Designing a minibinder against a Fictibacillus DUF2487 protein

A tryptophan on a β-strand stood out in a binding site otherwise built from helices and loops. It belonged to the target, a DUF2487 family protein from Fictibacillus, and across from it lay a 90-residue helical minibinder. Every structure here was computed, and each effect on binding came from a calculation, with no experiment behind it.

Target sequence (possibly a single domain of the protein): MKWKSQDVAIYHQSQEYVDTVVVPLIPMSFGTDMKTAAMMSQYARLIVEEMERQLHGRLFLVPEFVYGPFESEESLHLRLQAWRKHVKEAGFTHLFYVTSDVRWKKDEHLLEDPLLWVPAIPIETMSAEYQEEIVKEQAKQLFQVIVNEWSKAPL

Starting binder: HHDHDHDDEDEKEKKKREKIEMIAEFINNLSKEIDALKEWLEEAKDKKDKDKDDGDEYEDIIEDYKKAIKFLKNQRKKAIAMLEKLLKKQ

This is the structural model for those sequences.
């Protein structure tokens, strides 16, 4: 499921089956970090798109959580927690954060849901075939993590 | 026709230079990220020593930082090898 009106219409007919949200955490910066932020953003987007493609029957890929270098760690966590509350109140049982930004590792233990940290690679320097292979393999590894979390859900 | 052949070669050299620069910037960013994780690791070790009640919690945090540093160092090693291969191409 993606954030599109057609998919939302299907979601309303199948809410009990779509219980998992994936939130991409995307850095945006103007200045010296701009290229690195764009690389992280591009890689994370490719990964979450492939995850949704492999898991589209159960997974809802929502719009990105975008943040800047001017935000404090406390501000980031408060904003993310507000979205987490909204998602959980809508009835989603599972929430995963996907990011290439190491910044989230600092206080990962304060997140109440799993952080899937996928360090970026310079994917634009690679052939289209090699890019596709890397993205599929990374998404497969994250899929195994998600399936393991799903198996823990039965109370 | 010579201008066309010369322009094609200049474009290939420009793309190669751009790729080398992108990989070099990526390596530099990995080094900055490793340094940040090392700083957070030392802060976690200091907090573990000062907070007897939460010692086990900090032990897990310390281990996670060590694993992240090891992973990024391996990424950097691969990126350096990729850069060396590009610099040796004819």
């Amino acid at each position: 499921m993606k954030w599109k009106s057609q998919d939302v219409a299907i979601y309303h007919q199948s809410q009990e089956y779509v219980d998992t949200v994936v939130v991409p955490l995307i850095p945006m910066s103007f200045g010296t970090d701009m290229k690195t932020a764009a690389m992280m953003s591009q890689y994370a987007r490719l990964i979450v798109e492939e995850m949704e493609r492999q898991l589209h029957g159960r997974l809802f890929l929502v719009p990105e959580f975008v943040y800047g270098p001017f935000e404090s760690e406390e501000s980031l966590h408060l904003r993310l927690q507000a979205w987490r509350k909204h998602v959980k109140e809508a009835g989603f049982t599972h929430l995963f954060y996907v990011t290439s930004d190491v910044r989230w590792k600092k206080d990962e233990h304060l997140l109440e849901d799993p952080l899937l940290w996928v360090p970026a690679i310079p994917i634009e320097t690679m052939s289209a075939e090699y890019q596709e292979e890397i993205v599929k393999e990374q998404a497969k590894q994250l899929f195994q993590v998600i399936v393991n979390e799903w198996s823990k859900a039965p109370l | 026709h010579h201008d066309h052949d010369h322009d094609d070669e200049d474009e290939k050299e420009k793309k190669k230079r751009e790729k080398i620069e992108m990989i070099a910037e990526f390596i530099n960013n990995l080094s900055k990220e490793i340094d940040a994780l090392k700083e957070w690791l030392e802060e976690a070790k200091d907090k573990k020593d000062k907070d007897k009640d939460d010692g086990d919690e900090y032990e897990d945090i310390i281990e996670d930082y060590k694993k992240a540093i090891k992973f990024l160092k391996n990424q950097r090693k691969k990126a350096i090898a990729m850069l060396e291969k590009l610099l040796k191409k004819q």

The tryptophan was W117, and just beyond it the target ran through a nonpolar loop from P119 to P122. The binder's second helix lay across W117 and P119 and extended to the target's K106 and H109. Its first helix covered the rest of the loop, along with the target's T36, M39, V102 and T125. Each mutant was made from the best binder so far, the working design, and compared with it.

1. L72→F was predicted to bind far more weakly than the working design. L72, on the binder's second helix, had rested against the target's W117 and P119, but with phenylalanine there the model could not place the binder with confidence. An aromatic ring can look like a natural partner for tryptophan and proline. It is also longer and more rigid than leucine, and the likely inference is that it did not fit.

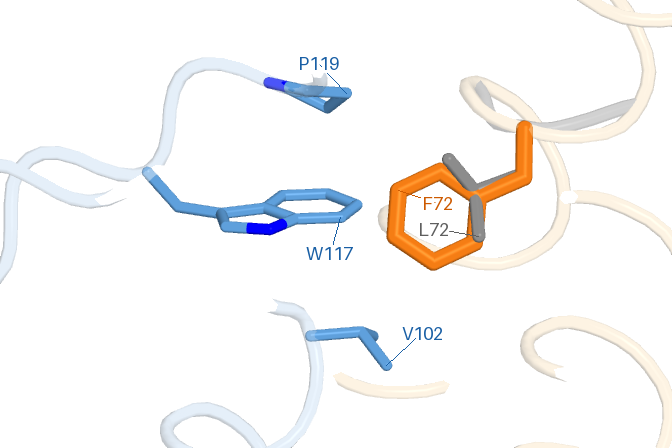
L72→F laid onto the working design's pose near the target's V102, W117 and P119, with the old side chain in gray, the new one in orange and target residues in blue. The close-ups each come from a single predicted structure, whose polar contacts are dashed; the text goes by what most predictions agree on, which may be fewer bonds.

2. The E57→F mutant was expected to be about as able to bind the target as before. E57, on the binder's second helix, had only grazed the target's H109. Phenylalanine settled against that histidine, but the binder's I61 lost its own contact with it. One nonpolar partner seems to have replaced another for no net gain, and the working design kept E57.

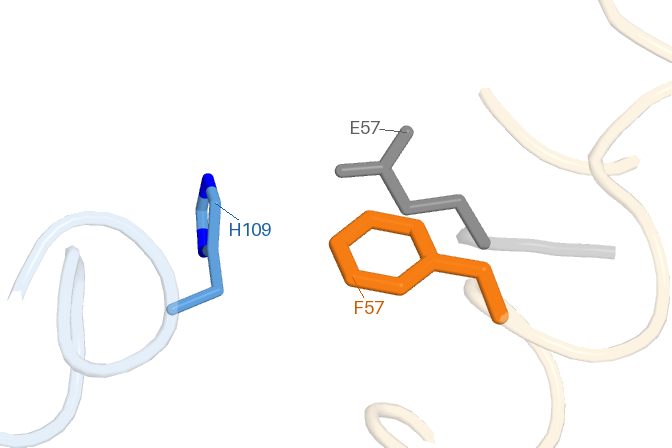
E57→F beside the target's H109.

3. For N29→S, the computed effect on binding was essentially nil. N29, on the binder's first helix, had leaned on the target's T36, whereas the shorter serine just brushed T36 and M40. Since that contact could fade at no clear cost, the asparagine was probably contributing little. The substitution was not kept.

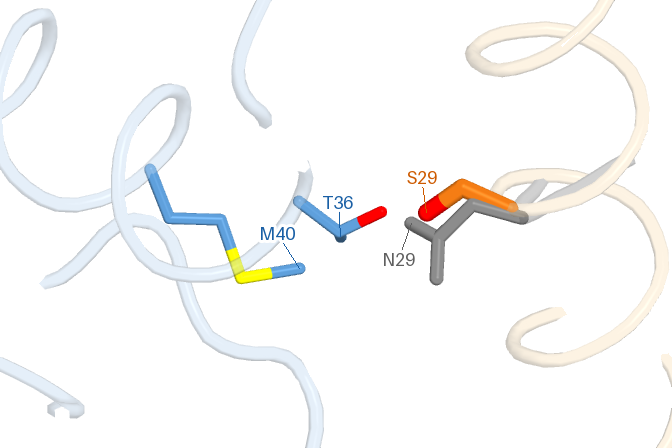
N29→S near the target's T36 and M40.

4. A68→K, the calculation suggested, weakened binding severely. A68 sat on the binder's second helix directly against the target's W117, and the lysine mutant had no reliable pose. Alanine's methyl group lets a helix come very close to a flat ring. Lysine probably needed more room than there was, and it also brought a charge to a nonpolar contact.

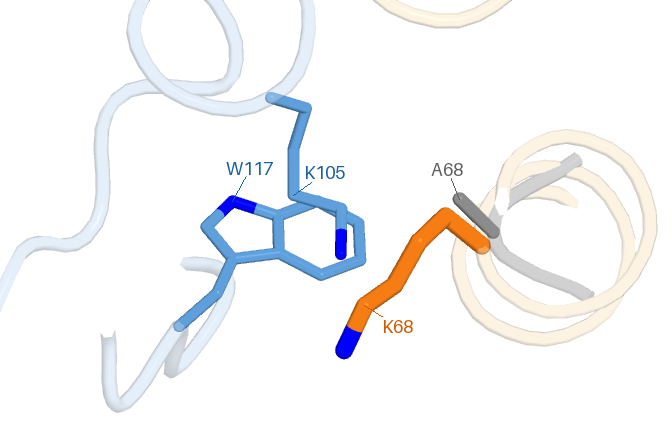
A68→K laid onto the working design's pose, with the target's K105 and W117.

5. Carrying W40→Y, the binder was predicted to bind worse than the working design. W40, on the binder's first helix, had spanned the target's V102 and K106, while tyrosine reached only K106. Elsewhere the binder's L37 picked up the target's K105, and the binder's D64 was no longer close to the like-charged E108 of the target. Neither shift made up the loss, which suggests that the breadth of tryptophan's double ring mattered for covering V102.

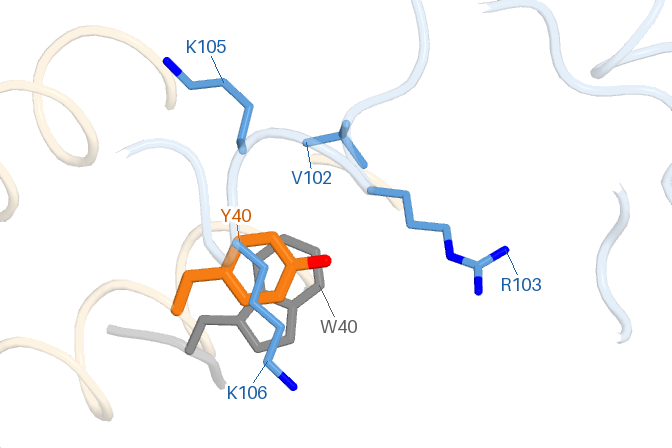
W40→Y among the target's V102, R103, K105 and K106.

6. For the E25→K mutant, predicted affinity fell steeply. E25, on the binder's first helix, had made only glancing contact with the target's K35, and the new lysine made similarly faint contact with the target's T32. These contacts do not explain so large a drop. One possibility is electrostatic, since reversing the charge would turn an attraction to K35 into a repulsion.

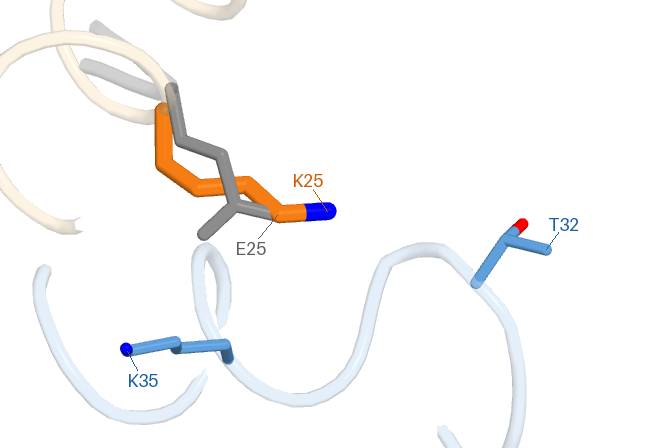
E25→K near the target's T32 and K35.

7. F71→Y and the working design came out about equal in modelled binding. On the binder's second helix, either ring lay against the target's P119, and in the mutant the binder's E25 also came to rest on the target's K35. Aromatic faces pair well with proline, and tyrosine preserved that face while its hydroxyl apparently added little. F71 stayed.

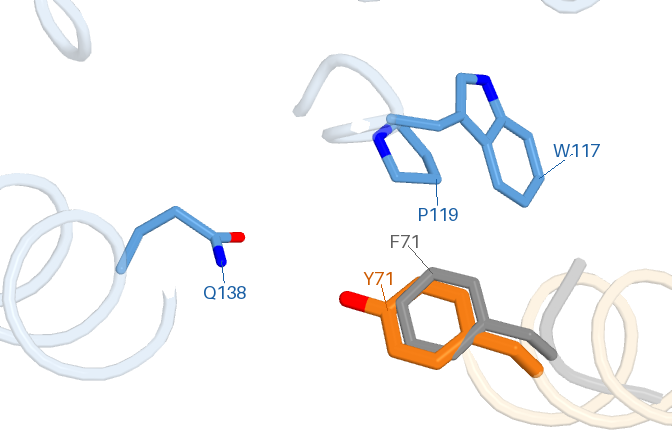
F71→Y with the target's W117, P119 and Q138.

8. The L72→A mutant was expected to be less able to bind the target. Alanine still touched the target's W117 but no longer reached P119. The binder's first helix adjusted as well: F26 and L30 gained contact with the target's P119 and L37 with its K105, while F26 let go of the target's M39 and N29 of its T36. Alanine probably left a gap that this rearrangement could not make good. Being too small at position 72 seemed costly, though less so than the bulk of phenylalanine.

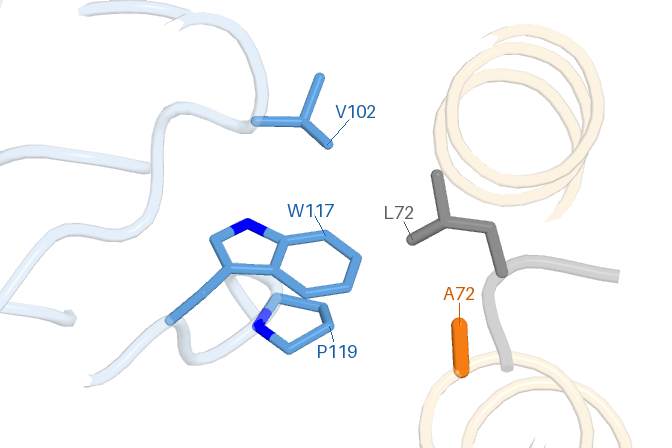
L72→A beside the target's V102, W117 and P119.

9. The computed effect of F26→D on binding was strongly unfavorable. F26, on the binder's first helix, had nestled among the target's M39, A120, I121 and P122, and with aspartate in its place no dependable pose emerged. The substitution removed a large nonpolar surface and offered that patch a carboxylate, which is costly to pull out of water. Both effects plausibly contributed.

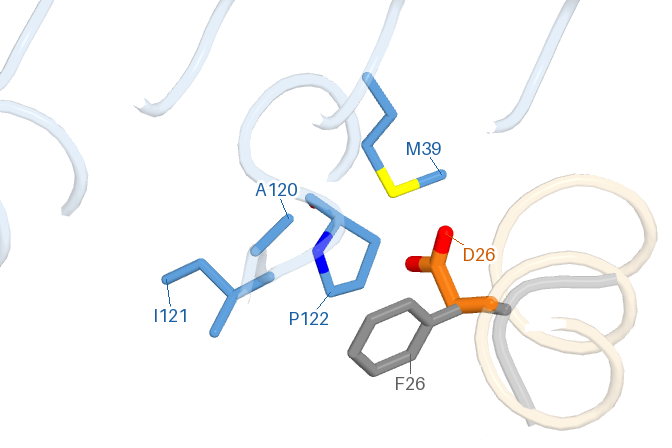
F26→D laid onto the working design's pose, facing the target's M39, A120, I121 and P122.

10. Going by the prediction, E33→L weakened binding greatly. E33, on the binder's first helix, had lain against the target's V102 and close to the like-charged D101. On paper, leucine should have relieved the repulsion and suited the valine, yet the model could not settle on a position for the mutant. The old contacts do not account for this. Glutamate's unbranched stem or its charge may have mattered in a way they did not reveal.

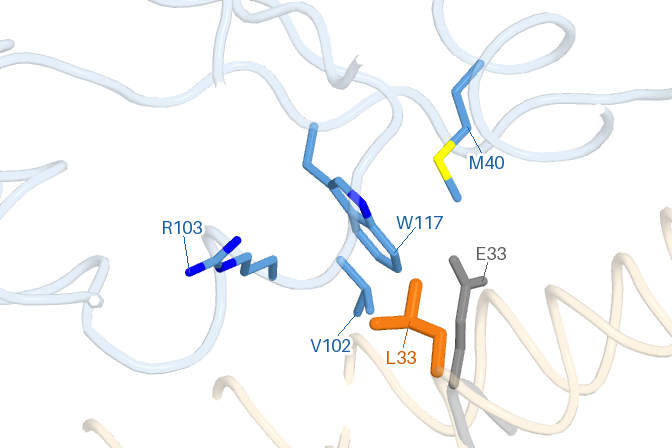
E33→L laid onto the working design's pose near the target's M40, V102, R103 and W117.

11. With E57→N, the binder was predicted to bind much like the working design. Glutamate's faint touch on the target's H109 disappeared, and asparagine found no lasting partner on the target. Acidic, aromatic and neutral polar side chains had now all performed alike here, so position 57 appeared to lie at the fringe of the interface. Again E57 stayed.

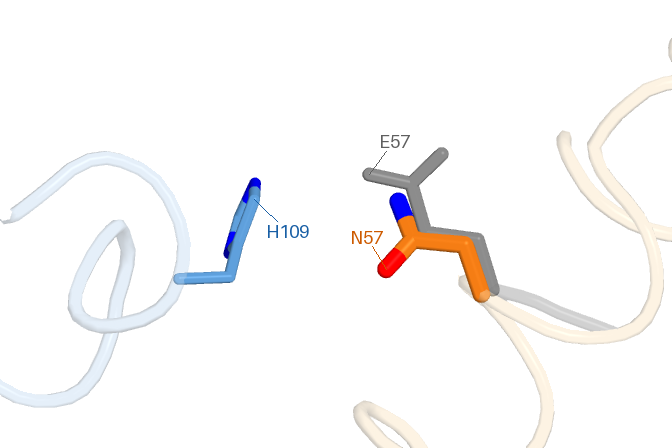
E57→N beside the target's H109.

12. For the M22→V mutant, computed affinity stayed about level. M22, on the binder's first helix, had rested on the target's E124 and T125, and valine did the same. A smaller nonpolar side chain apparently sufficed to meet this stretch of target helix. With nothing gained, the working design retained methionine.

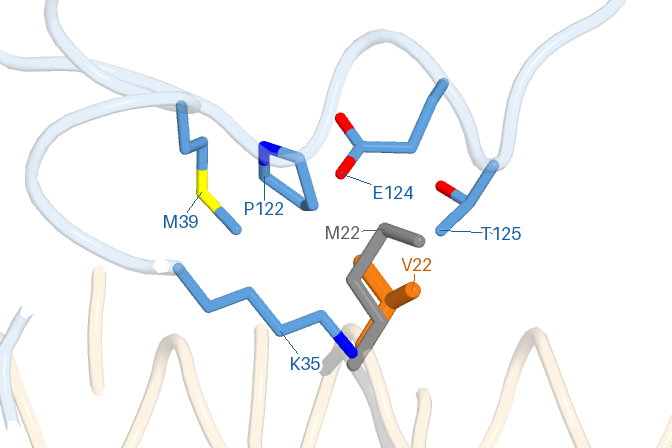
M22→V with the target's K35, M39, P122, E124 and T125.

13. Set against the working design, Y65→D was far weaker in predicted binding. Y65, on the binder's second helix, had lain along the target's K106 and hydrogen bonded to its backbone. The mutant adopted a different pose, in which aspartate only skimmed the target's W117. An acid near a lysine might sound attractive, but aspartate has neither tyrosine's reach nor its ability to donate a hydrogen bond. The tyrosine had probably helped fix the binder's orientation.

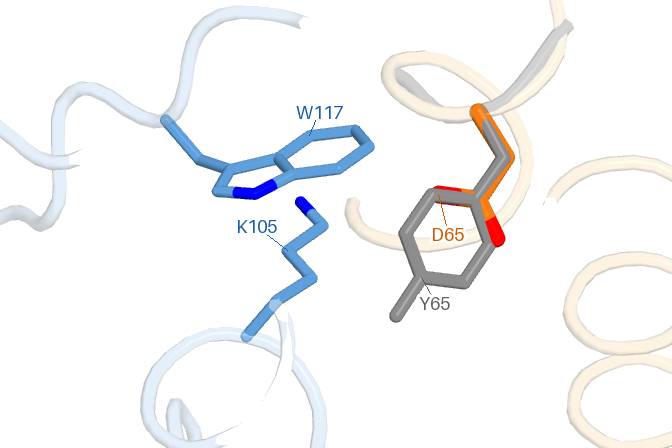
Y65→D near the target's K105 and W117, with the earlier binder laid onto the mutant's pose.

14. The L72→W mutant was expected to be far less able to bind the target. Leucine's seat on the target's W117 and P119 gave way to an uncertain pose, as it had with phenylalanine. Both aromatic substitutions had fared very poorly and alanine had also lost ground. Together they suggested a space of limited size that leucine filled well.

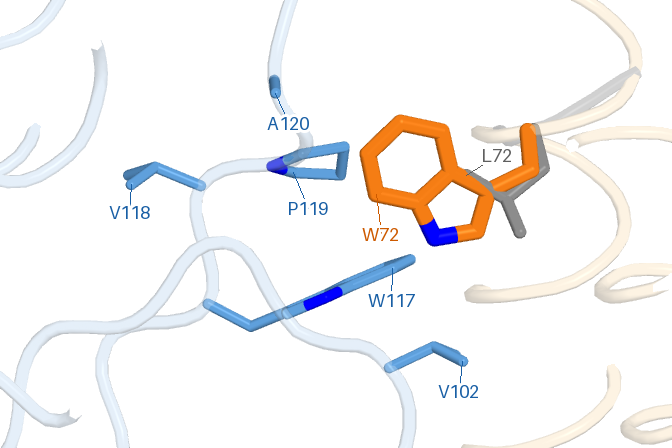
L72→W laid onto the working design's pose, with the target's V102 and W117 through A120.

15. N28→A had no appreciable effect on computed binding. Although position 28 was on the binder's first helix, neither asparagine nor alanine made steady contact with the target. Alanine generally favors helix formation, but any such benefit did not show in the comparison, and the substitution was left out.

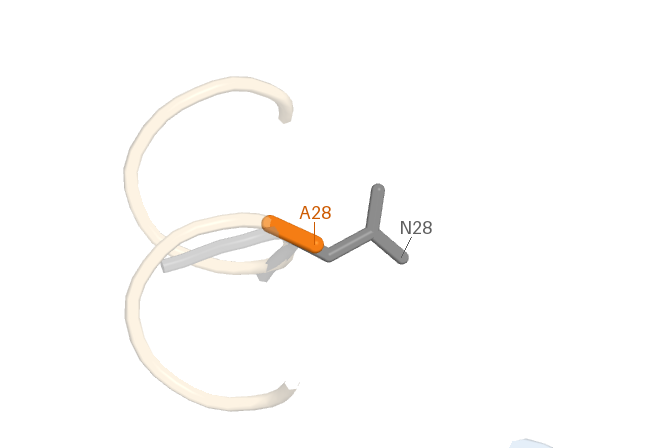
A close-up of N28→A, with no target residue near enough to be drawn.

16. The model indicated that N29→L strengthened binding. Where asparagine had met only the target's T36, leucine lay against both T36 and M40. The binder's E25 also settled onto the target's K35, though that had happened with F71→Y to no clear benefit. The likelier cause was the nonpolar contact, since leucine suits methionine and the methyl group of threonine, and neither asparagine nor serine had engaged M40 properly. This mutant became the working design.

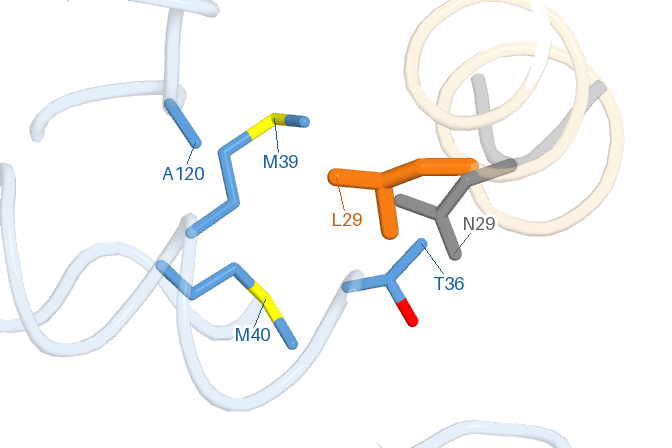
N29→L among the target's T36, M39, M40 and A120.

17. Carrying F26→W on top of L29, the binder was predicted to bind better than the working design. Tryptophan kept phenylalanine's contacts with the target's M39, I121 and P122, and formed a hydrogen bond to the backbone of the target's A120. Its ring NH can donate such a bond, which phenylalanine cannot. Unlike aspartate, it offered a polar group while preserving a broad nonpolar face, and that combination probably explains the gain. The substitution was kept.

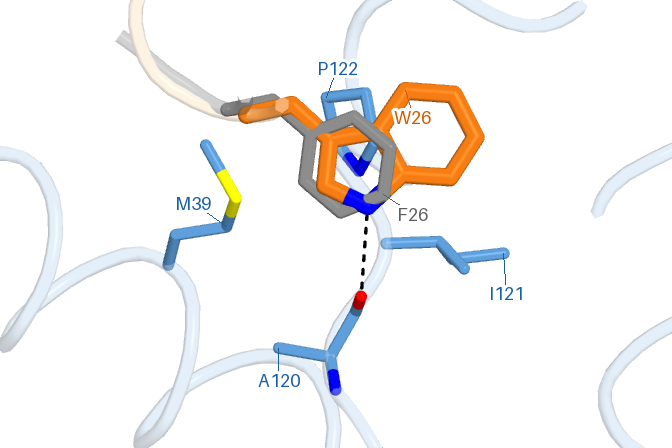
F26→W with the target's M39, A120, I121 and P122.

The best design overall carried N29→L and F26→W, about a turn apart on the first helix. It was predicted to bind far better than the starting binder, and its interface was modelled with confidence.

Final binder: HHDHDHDDEDEKEKKKREKIEMIAEWINLLSKEIDALKEWLEEAKDKKDKDKDDGDEYEDIIEDYKKAIKFLKNQRKKAIAMLEKLLKKQ

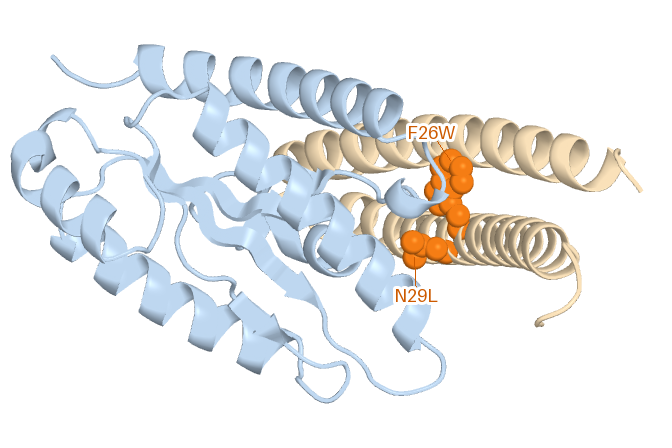
The whole final complex, with the target in pale blue, the binder in pale orange and the side chains that differ from the start as orange spheres.

In the final model, the binder's W40 spread across the target's V102, R103, K105 and K106, while its Y65 hydrogen bonded to the backbones of K105 and K106. Salt bridges joined the binder's K32 to the target's D33 and the binder's D64 to the target's K105, though neither of those binder positions was tested.

For this target, the predictions favored nonpolar side chains matched in size to each part of the site. On the binder's first helix, that meant a large aromatic at 26, best of all a tryptophan able to bond to the target's A120 backbone, leucine at 29 against the target's T36 and M40, and tryptophan at 40 over its V102. On the second helix, it meant tyrosine at 65 for its backbone hydrogen bonding, a small alanine at 68 against the target's W117, leucine at 72 between W117 and P119, and phenylalanine or tyrosine at 71. Binder positions 22, 28 and 57 tolerated the substitutions tried.

The predictions disfavored putting aspartate at 26 or 65 or lysine at 68, shrinking the ring at 40, and going either bulkier or much smaller at 72. They also favored keeping the binder's glutamates at 25 and 33, where lysine and leucine respectively were very costly for reasons the contacts left unclear.